The target was an acyl-CoA thioesterase from Pseudomonadota: MKFDWPVQVYWEDTDAGGVVYHSQYLNFMERARTEFLRSLGLMQTALRDDLGVLFVVRNIQIRFKKPANFDDALNVNTQLLKVGRSLLEFEQNIYRGDEHLIAAKVDVVCIGADSFKPVSIPSQMMSLLTL

The starting antibody Fv, with its heavy chain (HC) and light chain (LC) each numbered sequentially, was: VH: EVQLVESGGDLVKPGGSLKLSCAASRFMSNWLYVSWVRQTPDKRLEWVATIFNNGKDKYYPDSVKGRFTISRDNAKNTLYLQMSSLRSEDTAMYYCARPRQYALAYWGQGTSVTVSS VL: DVVMTQTPLSLPVSLGDQASISCRSSQSVQDDNGTNMLHWYLQKPGQSPKVLMYKASNRASGVSDRFSGSGSGTDFTLKISRVEAEDLGVYFCSQNLGLDITFGAGTKLELK

Predicted starting complex, target first:
């Protein structure tokens, strides 16, 4: 399943030369993952309140292919590759038009909101993670 | 704090149809799912339907599958239960309920449905 | 279907008594993390059910510490250390390990 999220680059995202700082791509990808889950009905507040769970990032592998600049219109493509017992594995790619800027794989783990320990993804969420 | 109010319960004949509503005080769009549960005259509780936030993932027990349809309108904070092909065993008090920490933590006051000739 | 069996169905008590209600499931309601997806509800006369305990042993907000829950897997117990008048009503156990929700038949706690 693929999901596209638009991002407009602002000065606050860049260094003095208007080049997007490396860490800012992580924020763009996080927004896209949040909106991907929201589109499935999996809001973070509902997960915490109704099921007592949260998602946290466990691992990010990222390749910086080409820089983004101030005023660029970016597309963050998000694809859910695997649903494990406690783990979601995402592939995320950032484009400017057809130009591929960032390639990443992101693992998030389901944790208990009170325990902060990994837990199995609740069956109530599993039904929403498949089409 | 959270208030759920059911309505639309009535006396209907076997084979008839009825649509129940459940009005939420606010923020139903923030709830992962909402369920209908009924209490029969012998006081037993029976889960009837669940609908998830996306409005598409719907689940029913075999006793009502194919006869009942749950739906929700998040913009209006309203949950619906369309019942058809009603039988005498569908006579019950119908509650809507929402989860917190897995349990059905908030229940409405219920609306009464009687299926009788 | 996971069948929930409550015993007793009727529990006459005097105020101040200790009370104990059993709930048994036809299959384990414990998830992969060891969490028991078993909940207790109290329905007082003329009212809708209210959550009393969640996940076997956790008291819902505002519930007296006279209530305690225990058990694991298939066998669960709700205890009331000293019954008060406001505790009278029907107690239901429920499981929702999966998407299906099933309830016990209820235990009526009533004065002798």
């Amino acid at each position: 399943m693929k999901f596209d999220w638009p991002v407009q680059v602002y000065w606050e995202d860049t260094d003095a030369g208007g080049v997007v700082y490396h860490s800012q791509y992580l924020n763009f990808m996080e927004r896209a993952r949040t909106e991907f889950l929201r589109s499935l009905g999996l809001m973070q507040t509902a997960l915490r309140d109704d099921l007592g769970v949260l998602f946290v990032v466990r691992n990010i592998q990222i390749r910086f292919k080409k820089p983004a600049n101030f005023d660029d219109a970016l597309n963050v493509n998000t694809q859910l590759l695997k649903v494990g017992r406690s783990l979601l594995e995402f592939e995320q790619n950032i484009y400017r038009g057809d130009e591929h800027l960032i390639a990443a794989k992101v693992d998030v783990v389901c944790i208990g909101a009170d325990s902060f320990k990994p837990v199995s993804i609740p069956s109530q969420m599993m039904s929403l993670l498949t089409l | 704090e959270v208030q759920l109010v059911e309505s639309g319960g009535d006396l209907v004949k076997p084979g008839g149809s009825l649509k129940l509503s459940c009005a939420a005080s606010r923020f139903m769009s923030n709830w992962l799912y909402v369920s209908w549960v009924r209490q029969t005259p012998d006081k037993r509780l029976e889960w009837v339907a669940t609908i998830f936030n996306n409005g598409k993932d719907k689940y029913y027990p075999d006793s009502v599958k194919g006869r009942f349809t749950i739906s929700r309108d998040n913009a209006k904070n309203t949950l619906y239960l369309q019942m058809s092909s009603l039988r005498s065993e569908d006579t019950a008090m119908y509650y809507c309920a929402r989860p917190r920490q897995y349990a059905l933590a908030y229940w409405g006051q219920g609306t009464s449905v009687t299926v009788s000739s | 279907d996971v069948v929930m069996t409550q015993t007793p169905l009727s529990l006459p008590v005097s105020l101040g008594d200790q009370a104990s209600i059993s709930c048994r499931s036809s299959q384990s309601v414990q998830d992969d993390n060891g969490t028991n997806m078993l909940h207790w509800y109290l329905q007082k006369p003329g009212q809708s059910p209210k959550v009393l305990m969640y996940k076997a042993s956790n008291r819902a907000s505002g519930v007296s510490d006279r209530f305690s829950g225990s058990g694991s897997g298939t066998d669960f117990t709700l205890k009331i250390s000293r019954v008060e008048a406001e505790d009278l009503g029907v107690y239901f156990c429920s499981q929702n390990l999966g998407l299906d929700i099933t309830f016990g038949a209820g235990t009526k706690l009533e004065l002798k």

All structures and binding effects here were computed rather than measured, and they may be mistaken.

We began with HC Q101K, in CDR-H3, and the prediction hardly moved. Glutamine had hydrogen-bonded to the backbone of target R48 and made backbone-to-backbone bonds with target D49 and D50. Lysine kept only the D49 bond and found no salt bridge, while HC L32 lost touch with target D50. We stayed with the starting sequence.

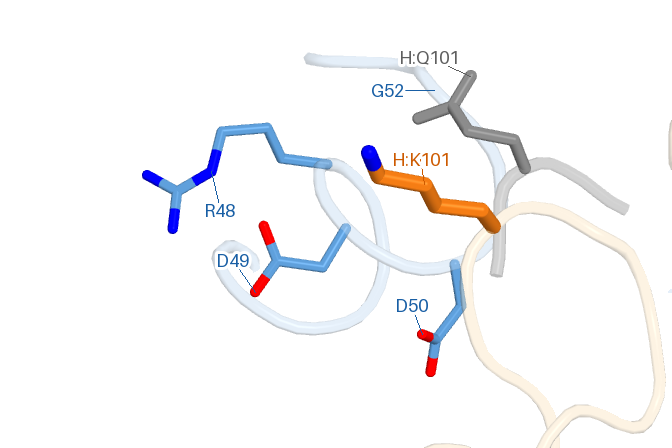
HC Q101K near target R48, D49, D50 and G52, with the old side chain gray, the new one orange and target residues blue. These views use one predicted model apiece and draw its polar contacts as dashes; only those that persist from model to model count as bonds in the text.

With HC F52Y, in CDR-H2, the modelled interface improved. Phenylalanine had rested against target Q124 and L128, whereas tyrosine kept only Q124, and HC Y102 left target P122. A hydroxyl might suit this partly polar helix face, but the contacts did not explain the gain. This became the working design.

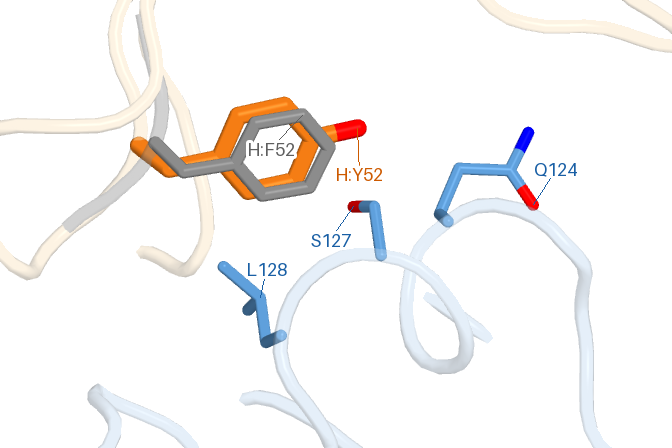
HC F52Y beside target Q124, S127 and L128.

HC P99K + HC Y102S came out far behind in the prediction. In CDR-H3, the proline had leaned on target D50, and the tyrosine had lain against target L51 and Q124 while hydrogen-bonding to the backbone of D50 and L51. The new design could not be placed reliably on the target. Losing proline's rigidity, the aromatic surface or both could have been responsible, and we discarded the pair.

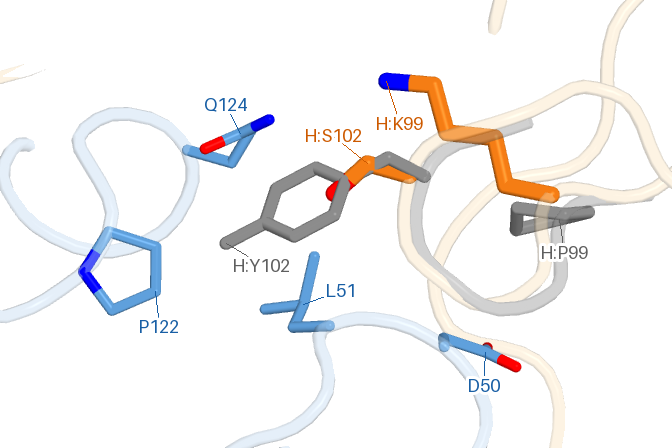
HC P99K + HC Y102S with target D50, L51, P122 and Q124.

Predicted affinity was higher with HC D57N, in CDR-H2. Asparagine preserved the aspartate's contact with target L128 and added a hydrogen bond to the backbone of target S127. An amide can donate to a backbone carbonyl, as a carboxylate cannot, and it probably sat more comfortably beside a leucine. We carried it forward.

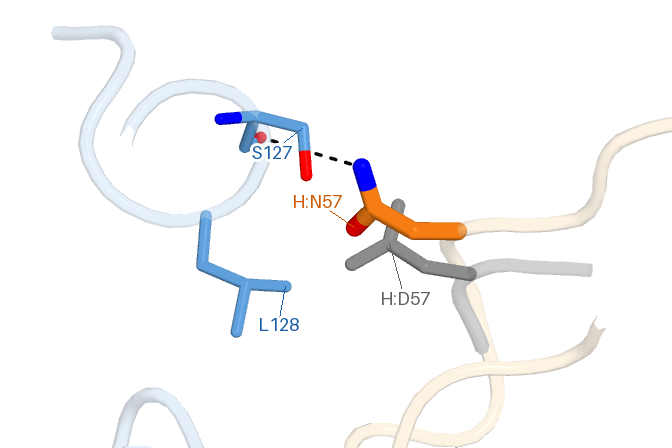
HC D57N beside target S127 and L128.

HC W31K, in CDR-H1, was predicted to be tolerated, with no clear benefit. Tryptophan had only grazed target M43 and D50. Lysine formed a salt bridge with D50, but HC R98 lost its own bridge to that residue, so one charge partner seemed simply to replace another. The working design was unchanged.

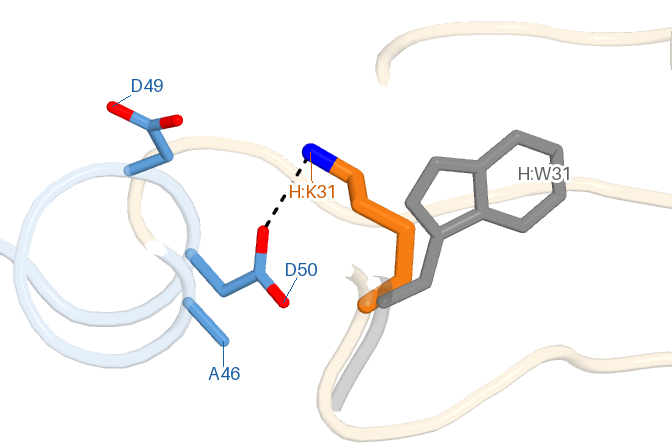
HC W31K near target A46, D49 and D50.

The combination HC W31K + HC N53Y was computed to be favorable. Lysine now bridged both target D49 and D50, again at the expense of the HC R98 bridge. In CDR-H2, tyrosine covered target G41 and M43, as asparagine had, and HC L32 gained hydrophobic contact with target L42, A46 and L47. Since lysine alone had made little difference, the benefit presumably required the tyrosine, by itself or in partnership. Both joined the working design.

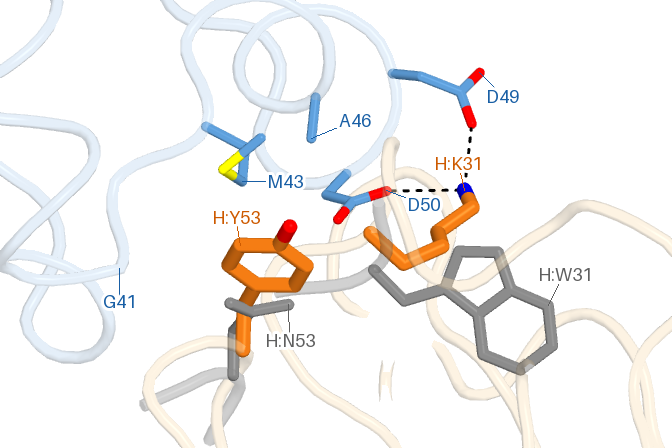
HC W31K + HC N53Y with target G41, M43, A46, D49 and D50.

Under HC L32R + LC N33Y, the modelled interface deteriorated sharply. The CDR-H1 leucine had nestled among target L42, A46, L47, D50 and L51, and the CDR-L1 asparagine had met target V119 and S120, hydrogen-bonding to the latter's backbone. No trustworthy binding arrangement emerged afterwards. A charge in a largely hydrophobic patch was one plausible cause, and a bulky ring replacing a small amide was another. Neither change was kept.

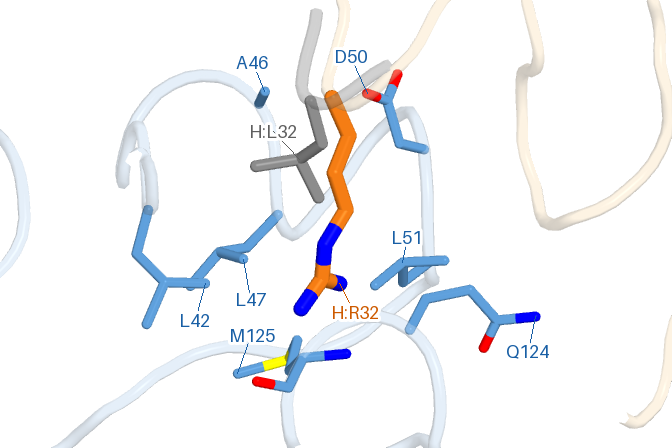
HC L32R, overlaid on the earlier design's pose, among target L42, A46, L47, D50, L51, Q124 and M125.

LC D32E, in CDR-L1, left predicted affinity about where it was. The longer glutamate retained the aspartate's salt bridge to target R85 and also reached target S120, touching it and forming a hydrogen bond. Those additions brought no evident advantage, so aspartate stayed.

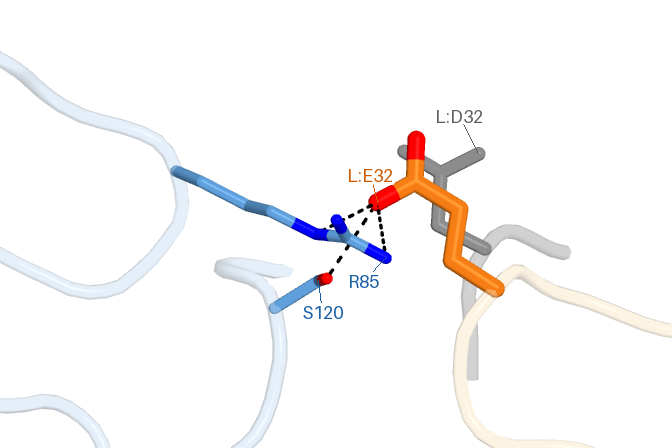
LC D32E beside target R85 and S120.

HC N54Y + LC G98Y was predicted to be severely damaging. The CDR-H2 asparagine had sat against target L40 and hydrogen-bonded to its backbone, while the CDR-L3 glycine had lain just at the edge of target S123 and Q124. With both tyrosines present, the model found no convincing way to dock the antibody. Either ring might have crowded the interface, and losing glycine might have strained its loop. We set both aside.

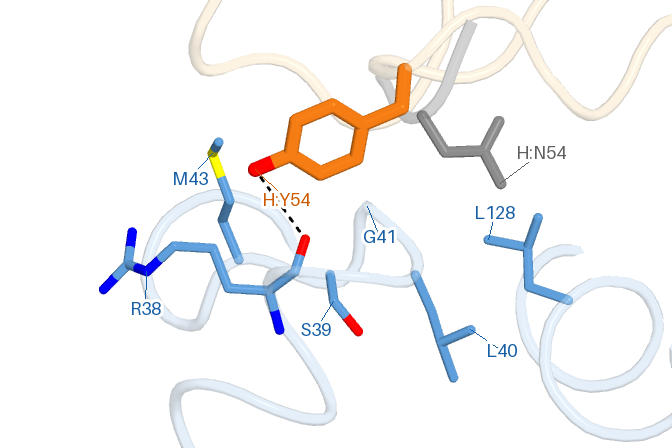
HC N54Y near target R38, S39, L40, G41, M43 and L128.

LC M37L + LC L97V came out ahead in the prediction. Neither methionine nor leucine at LC 37 made lasting contact with the target, and valine at LC 97, in CDR-L3, only brushed target S123 and Q124, like the leucine before it. The contacts offered no explanation, although an effect on the antibody's own loop packing was conceivable. We adopted the two together.

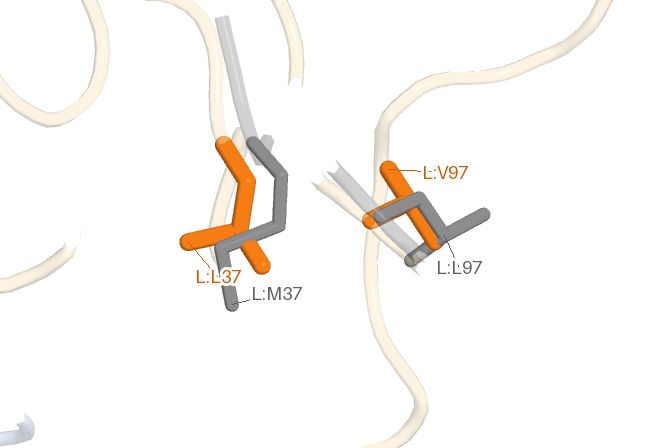
LC M37L + LC L97V, with no target residue near enough to be drawn.

Predicted affinity was much lower for HC L32V + HC R100S. The shorter valine kept target A46 and L47 and the backbone bond to D50, but no longer pressed against L42, D50 or L51. In CDR-H3, serine gave up the arginine's salt bridge to target D49. New contacts from CDR-H2 to target R38 and G41 came alongside lost hydrogen bonds to target D49, Q124 and S127. Reduced hydrophobic coverage and the missing charge could each have contributed, and the pair was dropped.

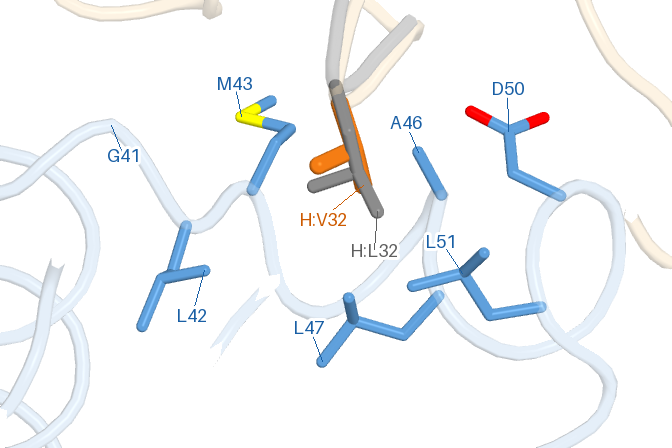
HC L32V among target G41, L42, M43, A46, L47, D50 and L51.

LC D32E, tried on the updated working design, was computed to be neutral. Here the aspartate had only skimmed target R85 and S120, whereas glutamate made a salt bridge to the first and a hydrogen bond to the second. Such exposed polar contacts may barely repay the cost of shedding water. We kept aspartate.

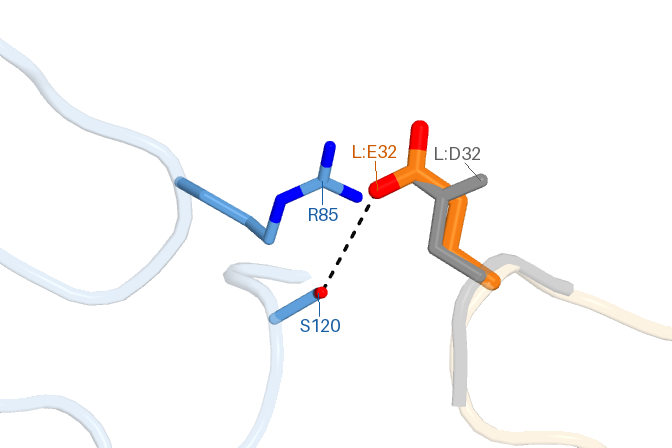
LC D32E with target R85 and S120.

LC D32E + LC L99N finished roughly level in the prediction. This time glutamate lay against target S120 and hydrogen-bonded to the backbone of target S123. In CDR-L3, asparagine loosened the leucine's contact with target S127. HC Y52 also lost a hydrogen bond that it had by then formed to the backbone of target Q124, and HC Y102 again parted from target P122. Gains and losses may have cancelled, and the working design stood.

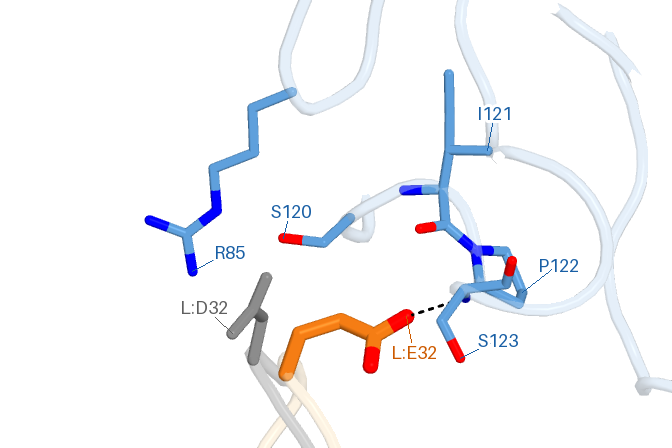
LC D32E alongside target R85, S120, I121, P122 and S123.

HC Y53V was computed to be unfavorable. Tyrosine had rested on target M43, but valine touched target G41 instead. Around it, HC Y52 and HC N54 lost their bonds to the backbone of target Q124 and L40, respectively, and contact with target L128 passed from HC N57 to HC N54. The ring thus appeared to help position CDR-H2, and we retained it.

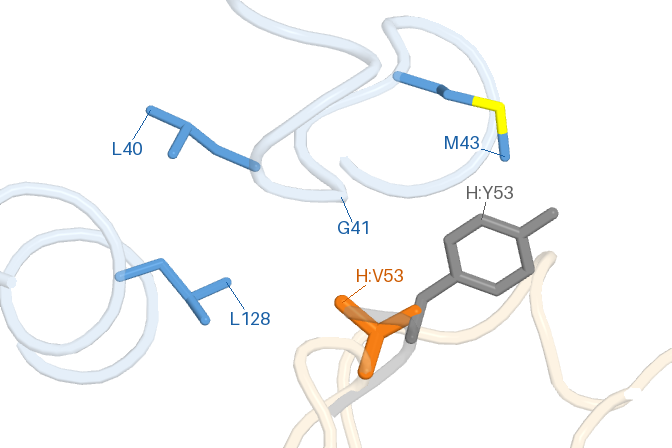
HC Y53V near target L40, G41, M43 and L128.

The best design overall carried HC W31K + HC F52Y + HC N53Y + HC D57N + LC M37L + LC L97V. It came out far ahead of the start in the prediction, with moderate confidence in its modelled interface.

Its sequence was: VH: EVQLVESGGDLVKPGGSLKLSCAASRFMSNKLYVSWVRQTPDKRLEWVATIYYNGKNKYYPDSVKGRFTISRDNAKNTLYLQMSSLRSEDTAMYYCARPRQYALAYWGQGTSVTVSS VL: DVVMTQTPLSLPVSLGDQASISCRSSQSVQDDNGTNLLHWYLQKPGQSPKVLMYKASNRASGVSDRFSGSGSGTDFTLKISRVEAEDLGVYFCSQNVGLDITFGAGTKLELK

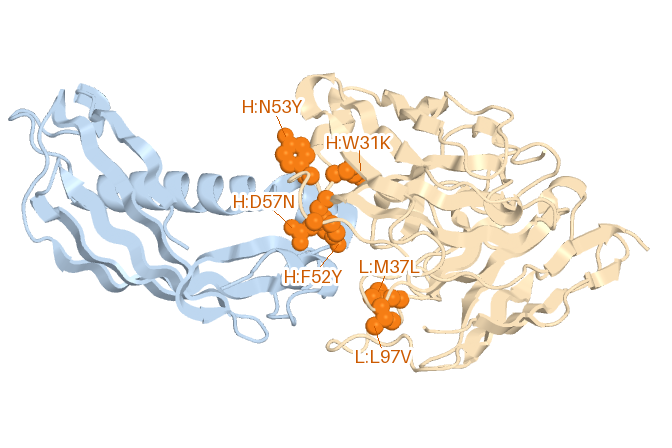
The whole final complex, with the target pale blue, the binder pale orange and side chains that differ from the start as orange spheres.

So what did this target want? The predictions favored leucine at HC 32 against the hydrophobic patch of target L42, A46, L47 and L51, with positive side chains at HC 31 and HC 100 facing target D49 and D50. They favored tyrosines at HC 52 and HC 53, against target Q124 and M43, and a neutral amide at HC 57 for the backbone of target S127. HC P99, HC Y102, HC N54, LC N33 and LC G98 also lined the modelled interface and seemed worth preserving, though each was changed only as part of a pair.

The changes to avoid, by these predictions, were a small branched residue at HC 53 and the pairs that charged or shortened HC 32, disrupted CDR-H3, or put large rings in place of small interface residues. Extra polar contacts from LC 32 toward target R85 and S120 earned no clear predicted gain.